# Mutating a nanobody against a putative bacterial restriction endonuclease

The target is a putative restriction endonuclease domain-containing protein from bacteria.

Target sequence: MGERAIVSAQDPIRLGPHSEPQPDVALLRPRPDFYASAHPGPEDVLLIVEVAETSADYDRTVKIPLYARHGIPEAWLVDLAEERVEIYRQPGPEGYREIHIARRGDMVSPALVPGLAVAIEEILG

Starting nanobody, numbered sequentially along the chain: QVQLQESGGGLVQAGGSLRLSCAASGSISSTDSMGWYRQAPGKQREFVAISARRFNMYAGSVKGRFTISRDNAKNTVYLQMNSLEPEDTAVYYCNVFKGWREYWGQGTQVTVSA

Predicted complex (target, then binder):
């Protein structure tokens, strides 16, 4: 089991002075103050999850590259319209170098939290 | 401020089932994280299950046997525990993460006899 993760929903992540997105879900490293003194930064994030009903193109072209440029280790785009989860890993300045597709019936664990198991059908609904 | 009260623990034989409940006082939205951890004697507290919005996650050791659910009208999270094993014996703690704070209940004892 990896390190314990804190599950945060719709809370800001401080990527820079003018960039504090509020992802639908984030898995964060534990800190003694639980981020009371400062919002989490990229070094605190284990996974970001974005759920898109009609915004998947924006998330794919704007948010996912933003997370990659700031070194967010893993991002998932839940595309409700296409009934799939796009799993992005290995961030870099030009985007994520690994992209995997998961669908109903699949089980996926975040790379940095392998003890957590997420059934894709539970996310998709 | 959020206060949490667990219930539903007890003694059960292996193979049996229990349903834990955790009622929260105060305002909890469907996007706040609610879930369960457990601590066996002499071990560190460990993650069991977490629910936020439609996002449910489970420890690998309980996947397929335990189910988390929420009743947002009652500010209550549940843990249905099936196919219980002696290794599931622990104090189960309710957990909420809201407003950059983590809240814990006092725990409910689950004991699974062989």
């Amino acid at each position: 089991m990896g390190e314990r993760a804190i599950v945060s929903a719709q809370d800001p992540i401080r990527l820079g002075p003018h960039s504090e997105p509020q992802p639908d879900v984030a898995l964060l490293r534990p800190r003694p103050d639980f981020y009371a003194s400062a919002h989490p930064g990229p070094e605190d994030v284990l996974l970001i999850v974005e759920v898109a009903e009609t915004s998947a193109d924006y998330d794919r072209t704007v948010k996912i590259p933003l997370y990659a440029r700031h070194g967010i280790p893993e991002a998932w785009l839940v595309d409700l319209a296409e009934e799939r989860v796009e799993i992005y890993r290995q961030p870099g300045p030009e985007g994520y170098r690994e992209i995997h597709i998961a669908r109903r019936g699949d089980m996926v664990s975040p790379a940095l939290v392998p003890g957590l198991a997420v059934a894709i059908e539970e996310i998709l609904g | 401020q959020v206060q949490l009260q667990e219930s539903g623990g007890g003694l059960v034989q292996a193979g049996g089932s229990l349903r834990l409940s955790c009622a929260a006082s105060g305002s909890i939205s469907s996007t706040d994280s609610m879930g369960w951890y457990r601590q066996a004697p002499g071990k560190q507290r460990e993650f069991v299950a977490i629910s936020a919005r439609r996002f449910n996650m489970y420890a690998g050791s309980v996947k397929g046997r335990f189910t988390i659910s929420r009743d947002n009208a009652k500010n209550t999270v549940y843990l249905q525990m099936n196919s219980l094993e002696p290794e599931d014996t622990a104090v189960y703690y309710c957990n909420v993460f809201k407003g950059w704070r983590e809240y814990w209940g006092q725990g409910t004892q689950v004991t699974v006899s062989a």

Every structure and outcome here is a computed prediction, with no binding experiment behind it.

1. Would I50V with F97Y be a step backward for this binder? Prediction: Yes, binding worsens relative to the starting design, the first baseline. There, binder Ile50 in CDR2 rests against target Val7, and binder Phe97 in CDR3 against Ile6 and Ser8 of the same target strand. The mutant cannot be placed reliably on the target, and neither mutation can be singled out.

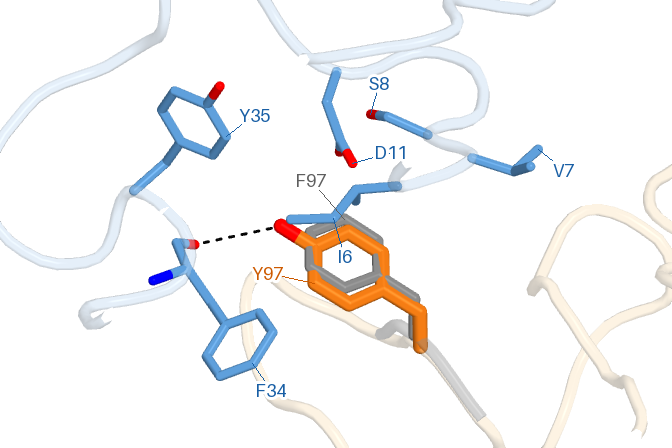
F97Y, with the old side chain in gray, the new one in orange and target residues including Ile6, Ser8 and Phe34 in blue. Dashes in these pictures mark polar contacts in a single prediction; the discussion ignores those that don't recur across predictions.

2. Is the mutant with A59L and F97Y an improvement on the baseline? Prediction: No, a step backward. Binder Ala59 only grazes target Gly115, while binder Phe97 lies against target Ile6 and Ser8. The new contacts are uncertain. F97Y is common to both losses, which casts suspicion on its added hydroxyl without isolating it.

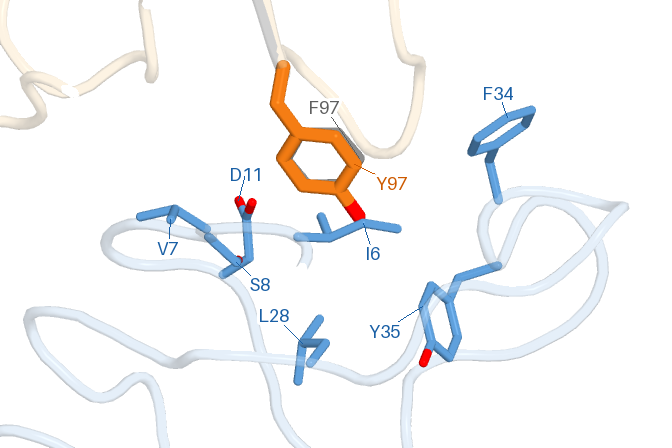
F97Y among target residues including Ile6, Ser8, Leu28 and Phe34.

3. What would you expect R54L with A59P to do to binding strength? Prediction: Probably weaken it. Binder Arg54 leans on target Leu80 and hydrogen-bonds to the backbone of target Ile123 and Leu124. A leucine side chain cannot donate hydrogen bonds, and proline might strain CDR2 near target Gly115. Either could contribute, but no dependable complex emerges to show how.

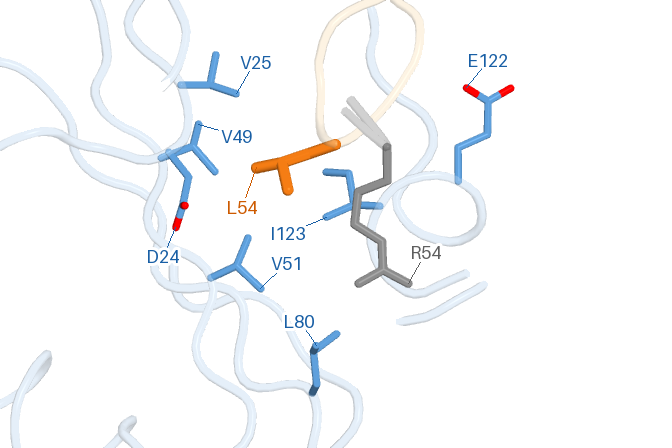
R54L near target residues including Val51, Leu80 and Ile123.

4. Is the mutant with I50T and Y58F modelled as a tighter or a looser binder than the baseline? Prediction: Looser. Threonine puts a polar group where binder Ile50 meets the nonpolar target Val7. Binder Tyr58 bonds to target Ala117 backbone to backbone, which phenylalanine could in principle still do. With the mutant's position unresolved, each mutation's share is unknown.

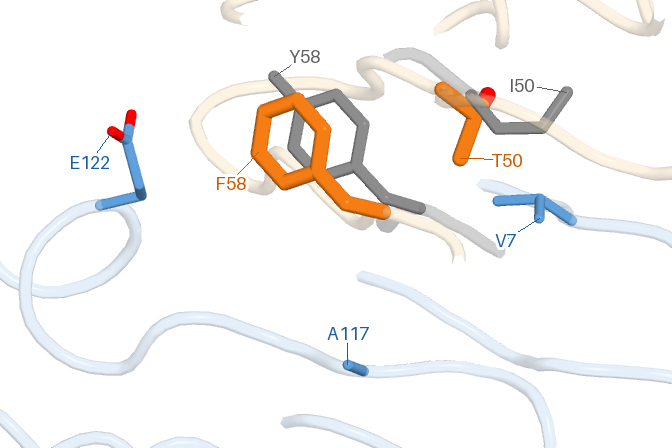
Y58F and I50T with target Val7, Ala117 and Glu122.

5. Would F55Y with W100F set this binder back? Prediction: Yes, binding worsens greatly. Binder Phe55 sits among target Val25, Val49 and Ile123, a hydrophobic patch likely to disfavor a hydroxyl. Binder Trp100 spreads across target Asp11, Pro12, Tyr35, His39 and Pro40, a surface that a smaller ring may cover poorly. Both explanations are tentative, since the mutant finds no convincing fit.

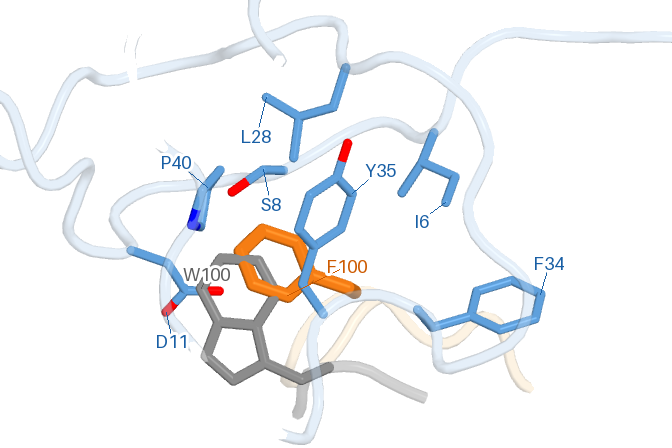
W100F with target residues including Asp11, Tyr35 and Pro40.

6. Does the mutant with R53Y and N56V improve on the baseline? Prediction: Yes, an improvement, and both mutations are carried forward. Binder Arg53 forms a salt bridge with target Asp24, whereas Tyr53 packs against that residue, so the charge pair appears dispensable. Binder Asn56 brushes target Glu122, and Val56 lightly touches target Val118 as well. More nonpolar surface may suit this region, though the credit belongs to the pair.

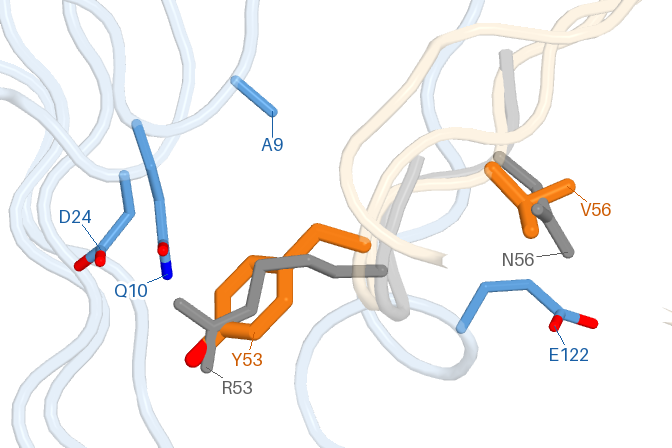
R53Y and N56V with target Ala9, Gln10, Asp24 and Glu122.

7. What are Y58H and F97P together expected to do to binding, if anything? Prediction: Probably weaken it a great deal. Proline removes the binder ring that meets target Ile6, along with a backbone NH that may help shape CDR3. Histidine could retain binder Tyr58's backbone bond to target Ala117, but the modelled complex is too uncertain to tell.

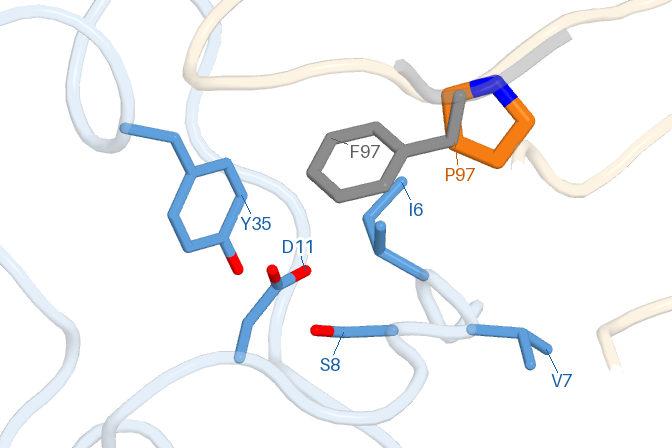
F97P, laid onto the earlier design's pose, near target Ile6, Val7, Ser8, Asp11 and Tyr35.

8. Is F55D predicted to make a tighter or a looser binder? Prediction: Much looser. In the baseline, binder Phe55 nestles among target Val25, Val49, Val118 and Ile123, while the mutant has no trustworthy placement. Aspartate is short and charged, so it would probably leave a gap and shed water with little compensation.

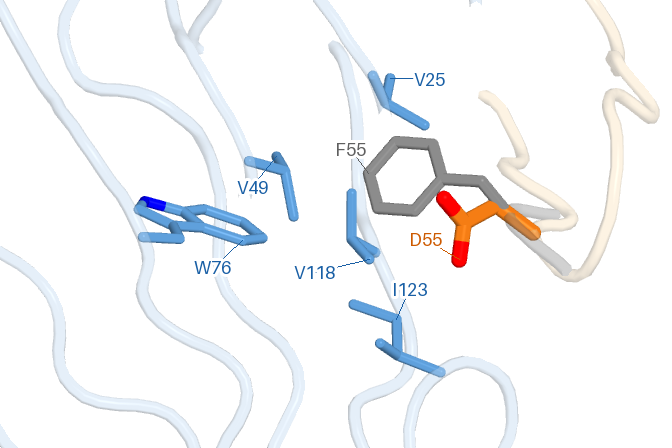
F55D, laid onto the earlier design's pose, with target Val25, Val49, Trp76, Val118 and Ile123.

9. Would I50L with R54T be a step backward? Prediction: Yes, binding worsens. Leucine reshapes the binder side chain facing target Val7. Threonine is probably too short to replace binder Arg54, which reaches target Val51 and Leu80 and bonds to the backbone of target Ile123 and Leu124. The new contacts cannot be read with confidence, nor the two effects separated.

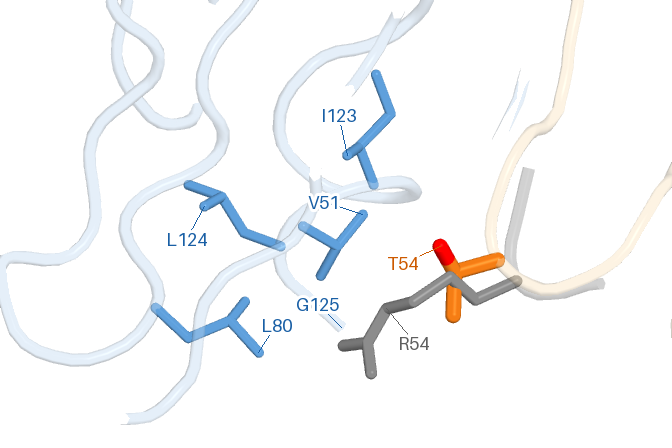
R54T with target Val51, Leu80, Ile123, Leu124 and Gly125.

10. Is A59L alone an improvement on the baseline? Prediction: Yes, and it joins the baseline. Binder Ala59 skims target Gly115, and Leu59 also reaches target Leu116, still lightly. Elsewhere, binder Arg54 gains packing and a backbone-to-backbone bond with target Ile123, binder Phe55 trades target Ile123 for Val7, and binder Phe97 loses target Ser8. The benefit may come from CDR2 settling differently. It also points to F97Y as the liability in mutant 2, although that had an earlier baseline.

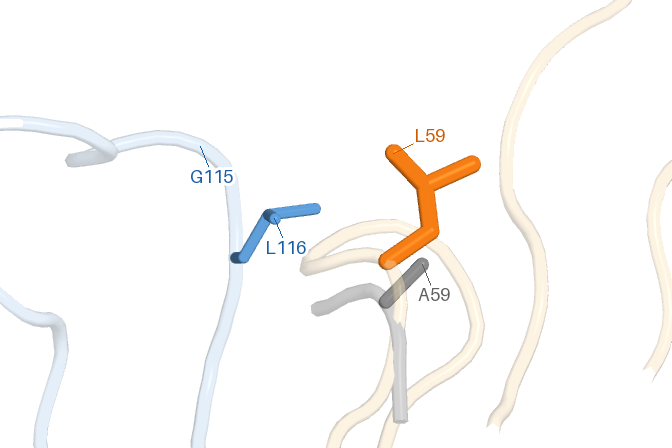
A59L beside target Gly115 and Leu116.

11. How would you expect F97L to affect binding strength? Prediction: Probably weaken it sharply. Binder Phe97 spans target Ile6 and Phe34, whereas Leu97 packs only against target Ser8. Binder Tyr37 shifts from target Arg4 to the backbone of Ala5, and binder Arg54 loses its newly gained contacts with target Ile123. Hydrophobicity alone seems insufficient here without the reach of a flat ring.

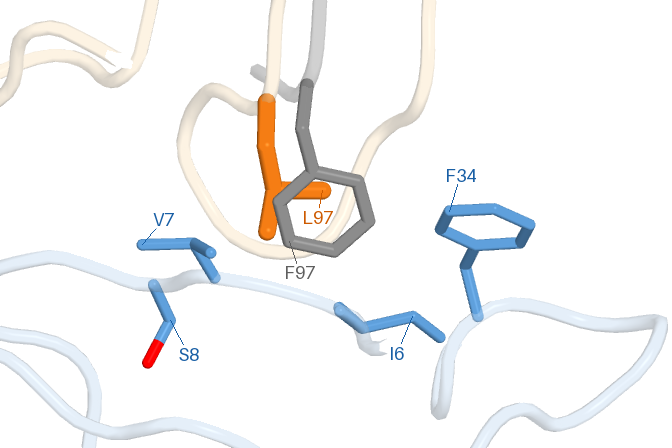
F97L with target Ile6, Val7, Ser8 and Phe34.

12. Relative to the baseline, is F55K expected to bind more tightly or more loosely? Prediction: Far more loosely. Binder Phe55 is surrounded by target Val7, Val25, Leu47, Val49 and Val118, and the lysine mutant yields no reliable arrangement. Taken with F55D, this suggests that the hydrophobic pocket rejects a charge of either sign.

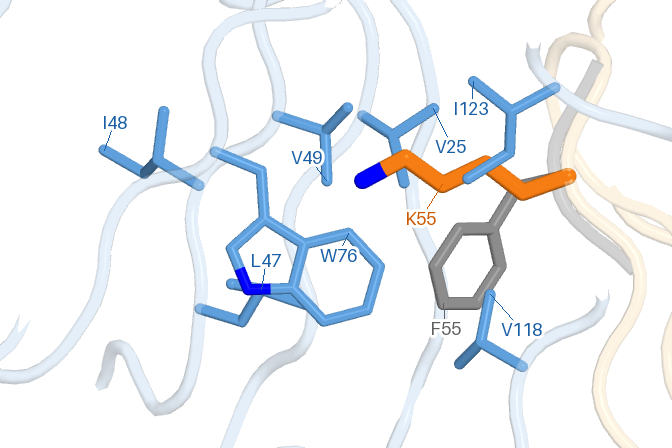
F55K, laid onto the earlier design's pose, among target residues including Val25, Leu47, Val49 and Val118.

13. Would R54K be a setback for this binder? Prediction: Yes, binding worsens. Binder Lys54 makes a salt bridge with target Glu53, but gives up arginine's packing on target Val51, Leu80 and Ile123 and its bonds to the backbone of Ile123 and Leu124. The baseline's backbone bond between binder Val56 and target Ala119 also disappears. Arginine's shape and multiple hydrogen-bond donors appear to matter beyond its charge.

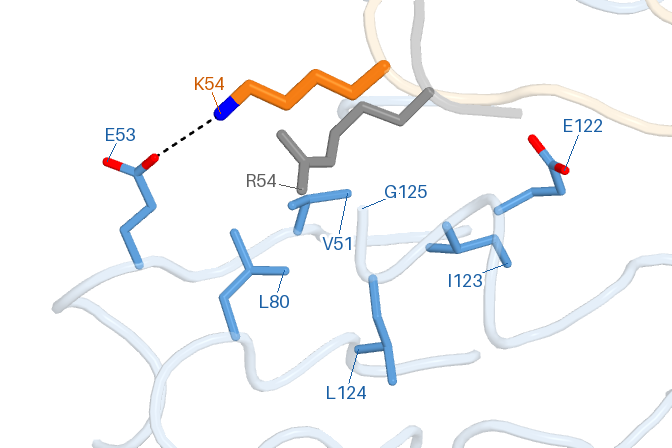
R54K with target residues including Glu53, Leu80, Ile123 and Leu124.

14. Does Y58H with F97S improve on the baseline? Prediction: No, a large step backward. Binder His58 keeps the backbone bond to target Ala117, but binder Ser97 only grazes target Ile6 and Val7, where phenylalanine packs against Ile6 and Phe34. A new salt bridge between binder Lys63 and target Glu122 does not rescue the mutant. Given F97L, the missing ring is the likelier cause, though Y58H may contribute.

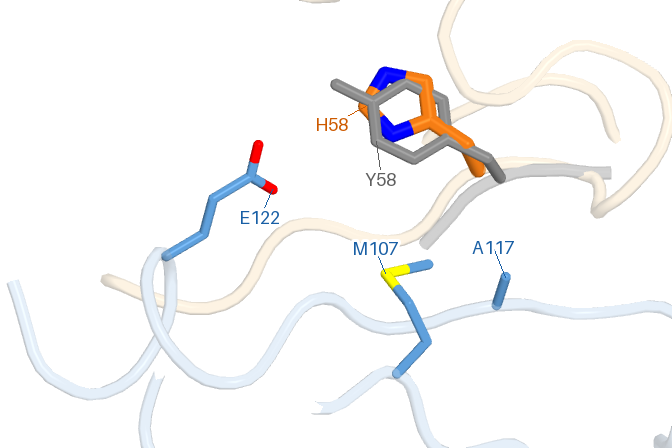
Y58H with target Met107, Ala117 and Glu122.

15. What is R54N expected to do to the strength of binding? Prediction: Probably weaken it. Binder Asn54 makes only glancing contact with target Val51, Glu122 and Ile123, losing arginine's bonds to the target backbone. Binder Val56 again loses its bond to target Ala119. Asparagine can donate hydrogen bonds but seems too short for this site.

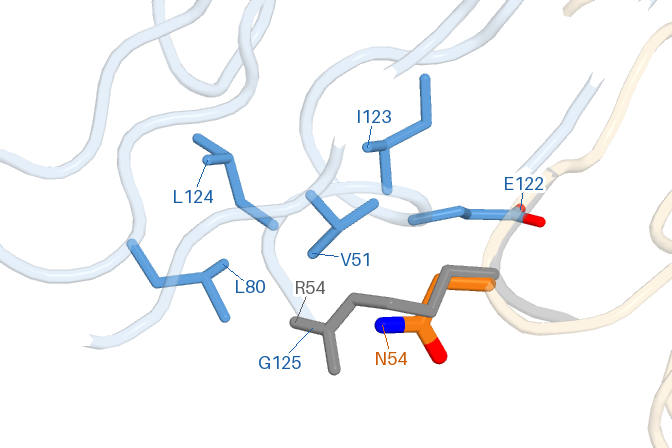
R54N near target residues including Val51, Glu122 and Ile123.

16. Is I50V alone modelled as a tighter or a looser binder than the baseline? Prediction: Much tighter, and it becomes the baseline. Binder Val50 rests on target Val7 just as Ile50 does, and binder Phe55 loses its contact with target Leu47, so the contacts do not explain the gain. The result casts further suspicion on F97Y in mutant 1, allowing for the different baseline.

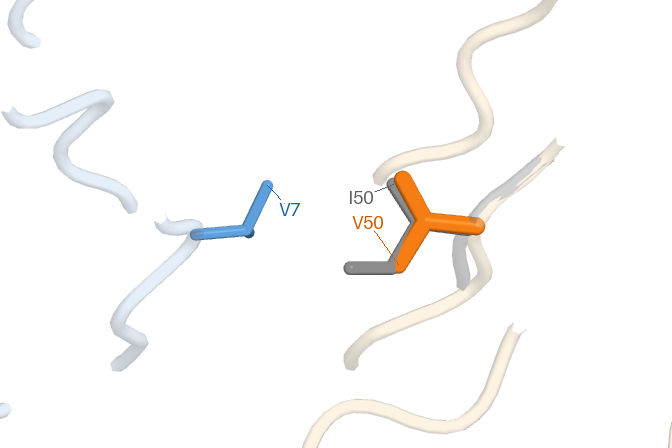
I50V beside target Val7.

17. Would Y53G with L59A be a step backward? Prediction: Yes, binding worsens greatly. Binder Tyr53 lies against target Asp24 and Val51, and binder Leu59 brushes target Gly115 and Leu116. Neither replacement keeps a steady contact, and the nanobody sits differently on the target. L59A undoes an earlier gain, while glycine removes a ring and may make CDR2 more flexible.

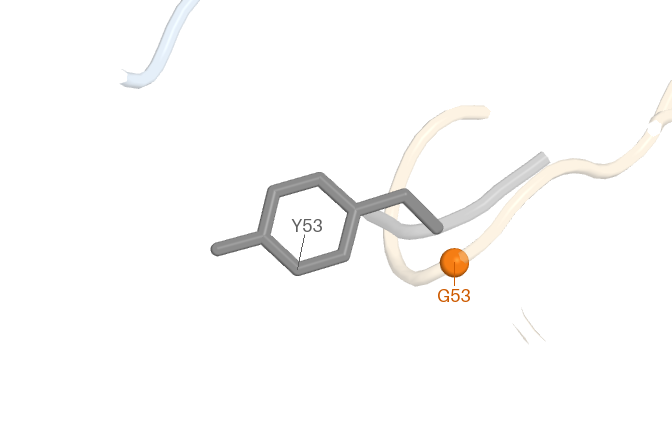
Y53G, with the old binder laid onto the new pose and no target residue close enough to draw.

18. Is the mutant with V56N and K98A an improvement on the baseline? Prediction: No, a step backward. Binder Val56 bonds to the backbone of target Ala119 and packs against target Glu122, whereas Asn56 scarcely reaches Glu122. Binder Arg54 also loses hydrogen bonds to target Ile123 and Leu124. Binder position 98 has no lasting target contact in either form, so V56N is the likelier cause, although K98A could act indirectly.

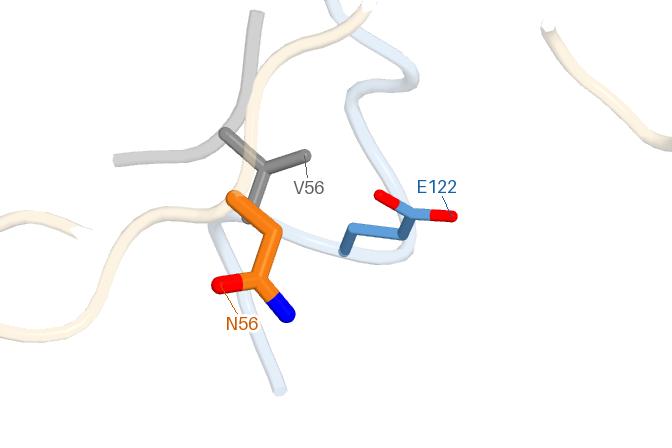
V56N beside target Glu122.

The best design overall carries I50V, R53Y, N56V and A59L, and is predicted to bind far better than the start, with a confidently modelled interface.

Final sequence: QVQLQESGGGLVQAGGSLRLSCAASGSISSTDSMGWYRQAPGKQREFVAVSAYRFVMYLGSVKGRFTISRDNAKNTVYLQMNSLEPEDTAVYYCNVFKGWREYWGQGTQVTVSA

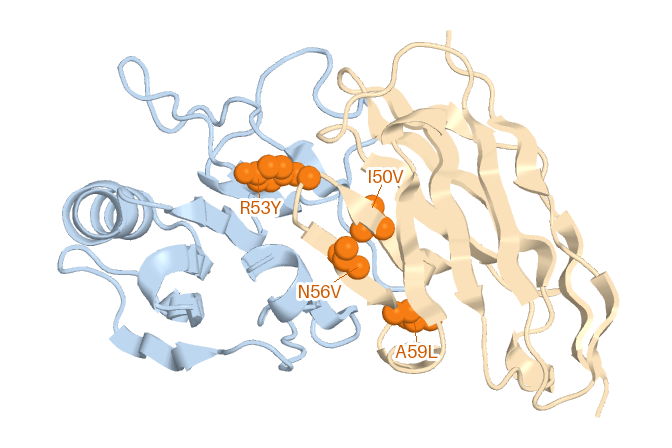
The whole final complex, with the target in pale blue, the binder in pale orange and side chains that differ from the start as orange spheres.

What does this target want from a binder? The predictions favor a largely hydrophobic CDR2 secured by backbone hydrogen bonds. Binder Phe55 fills the pocket formed by target Val7, Val25, Leu27, Val49 and Val118, with binder Met57 alongside. Binder Arg54 bonds to the backbone of target Ile123 and Leu124 at the end of a helix, and binder Val56, Tyr58 and Gly60 pair with the target backbone at Ala119, Ala117 and Gly115. Valine at binder position 50 and leucine at 59 are each favored individually, and Tyr53 and Val56 as a pair.

In CDR3, the predictions favor keeping binder Phe97 against target Ile6 and Phe34. Binder Trp100 covers the surface around target Tyr35 and Pro40, and binder Glu102 forms a salt bridge with target Arg4, though neither is tested alone. The changes to avoid in the binder, by these predictions, are a charge at 55, loss of the aromatic ring at 97, and a shorter side chain at 54, even one that keeps the positive charge.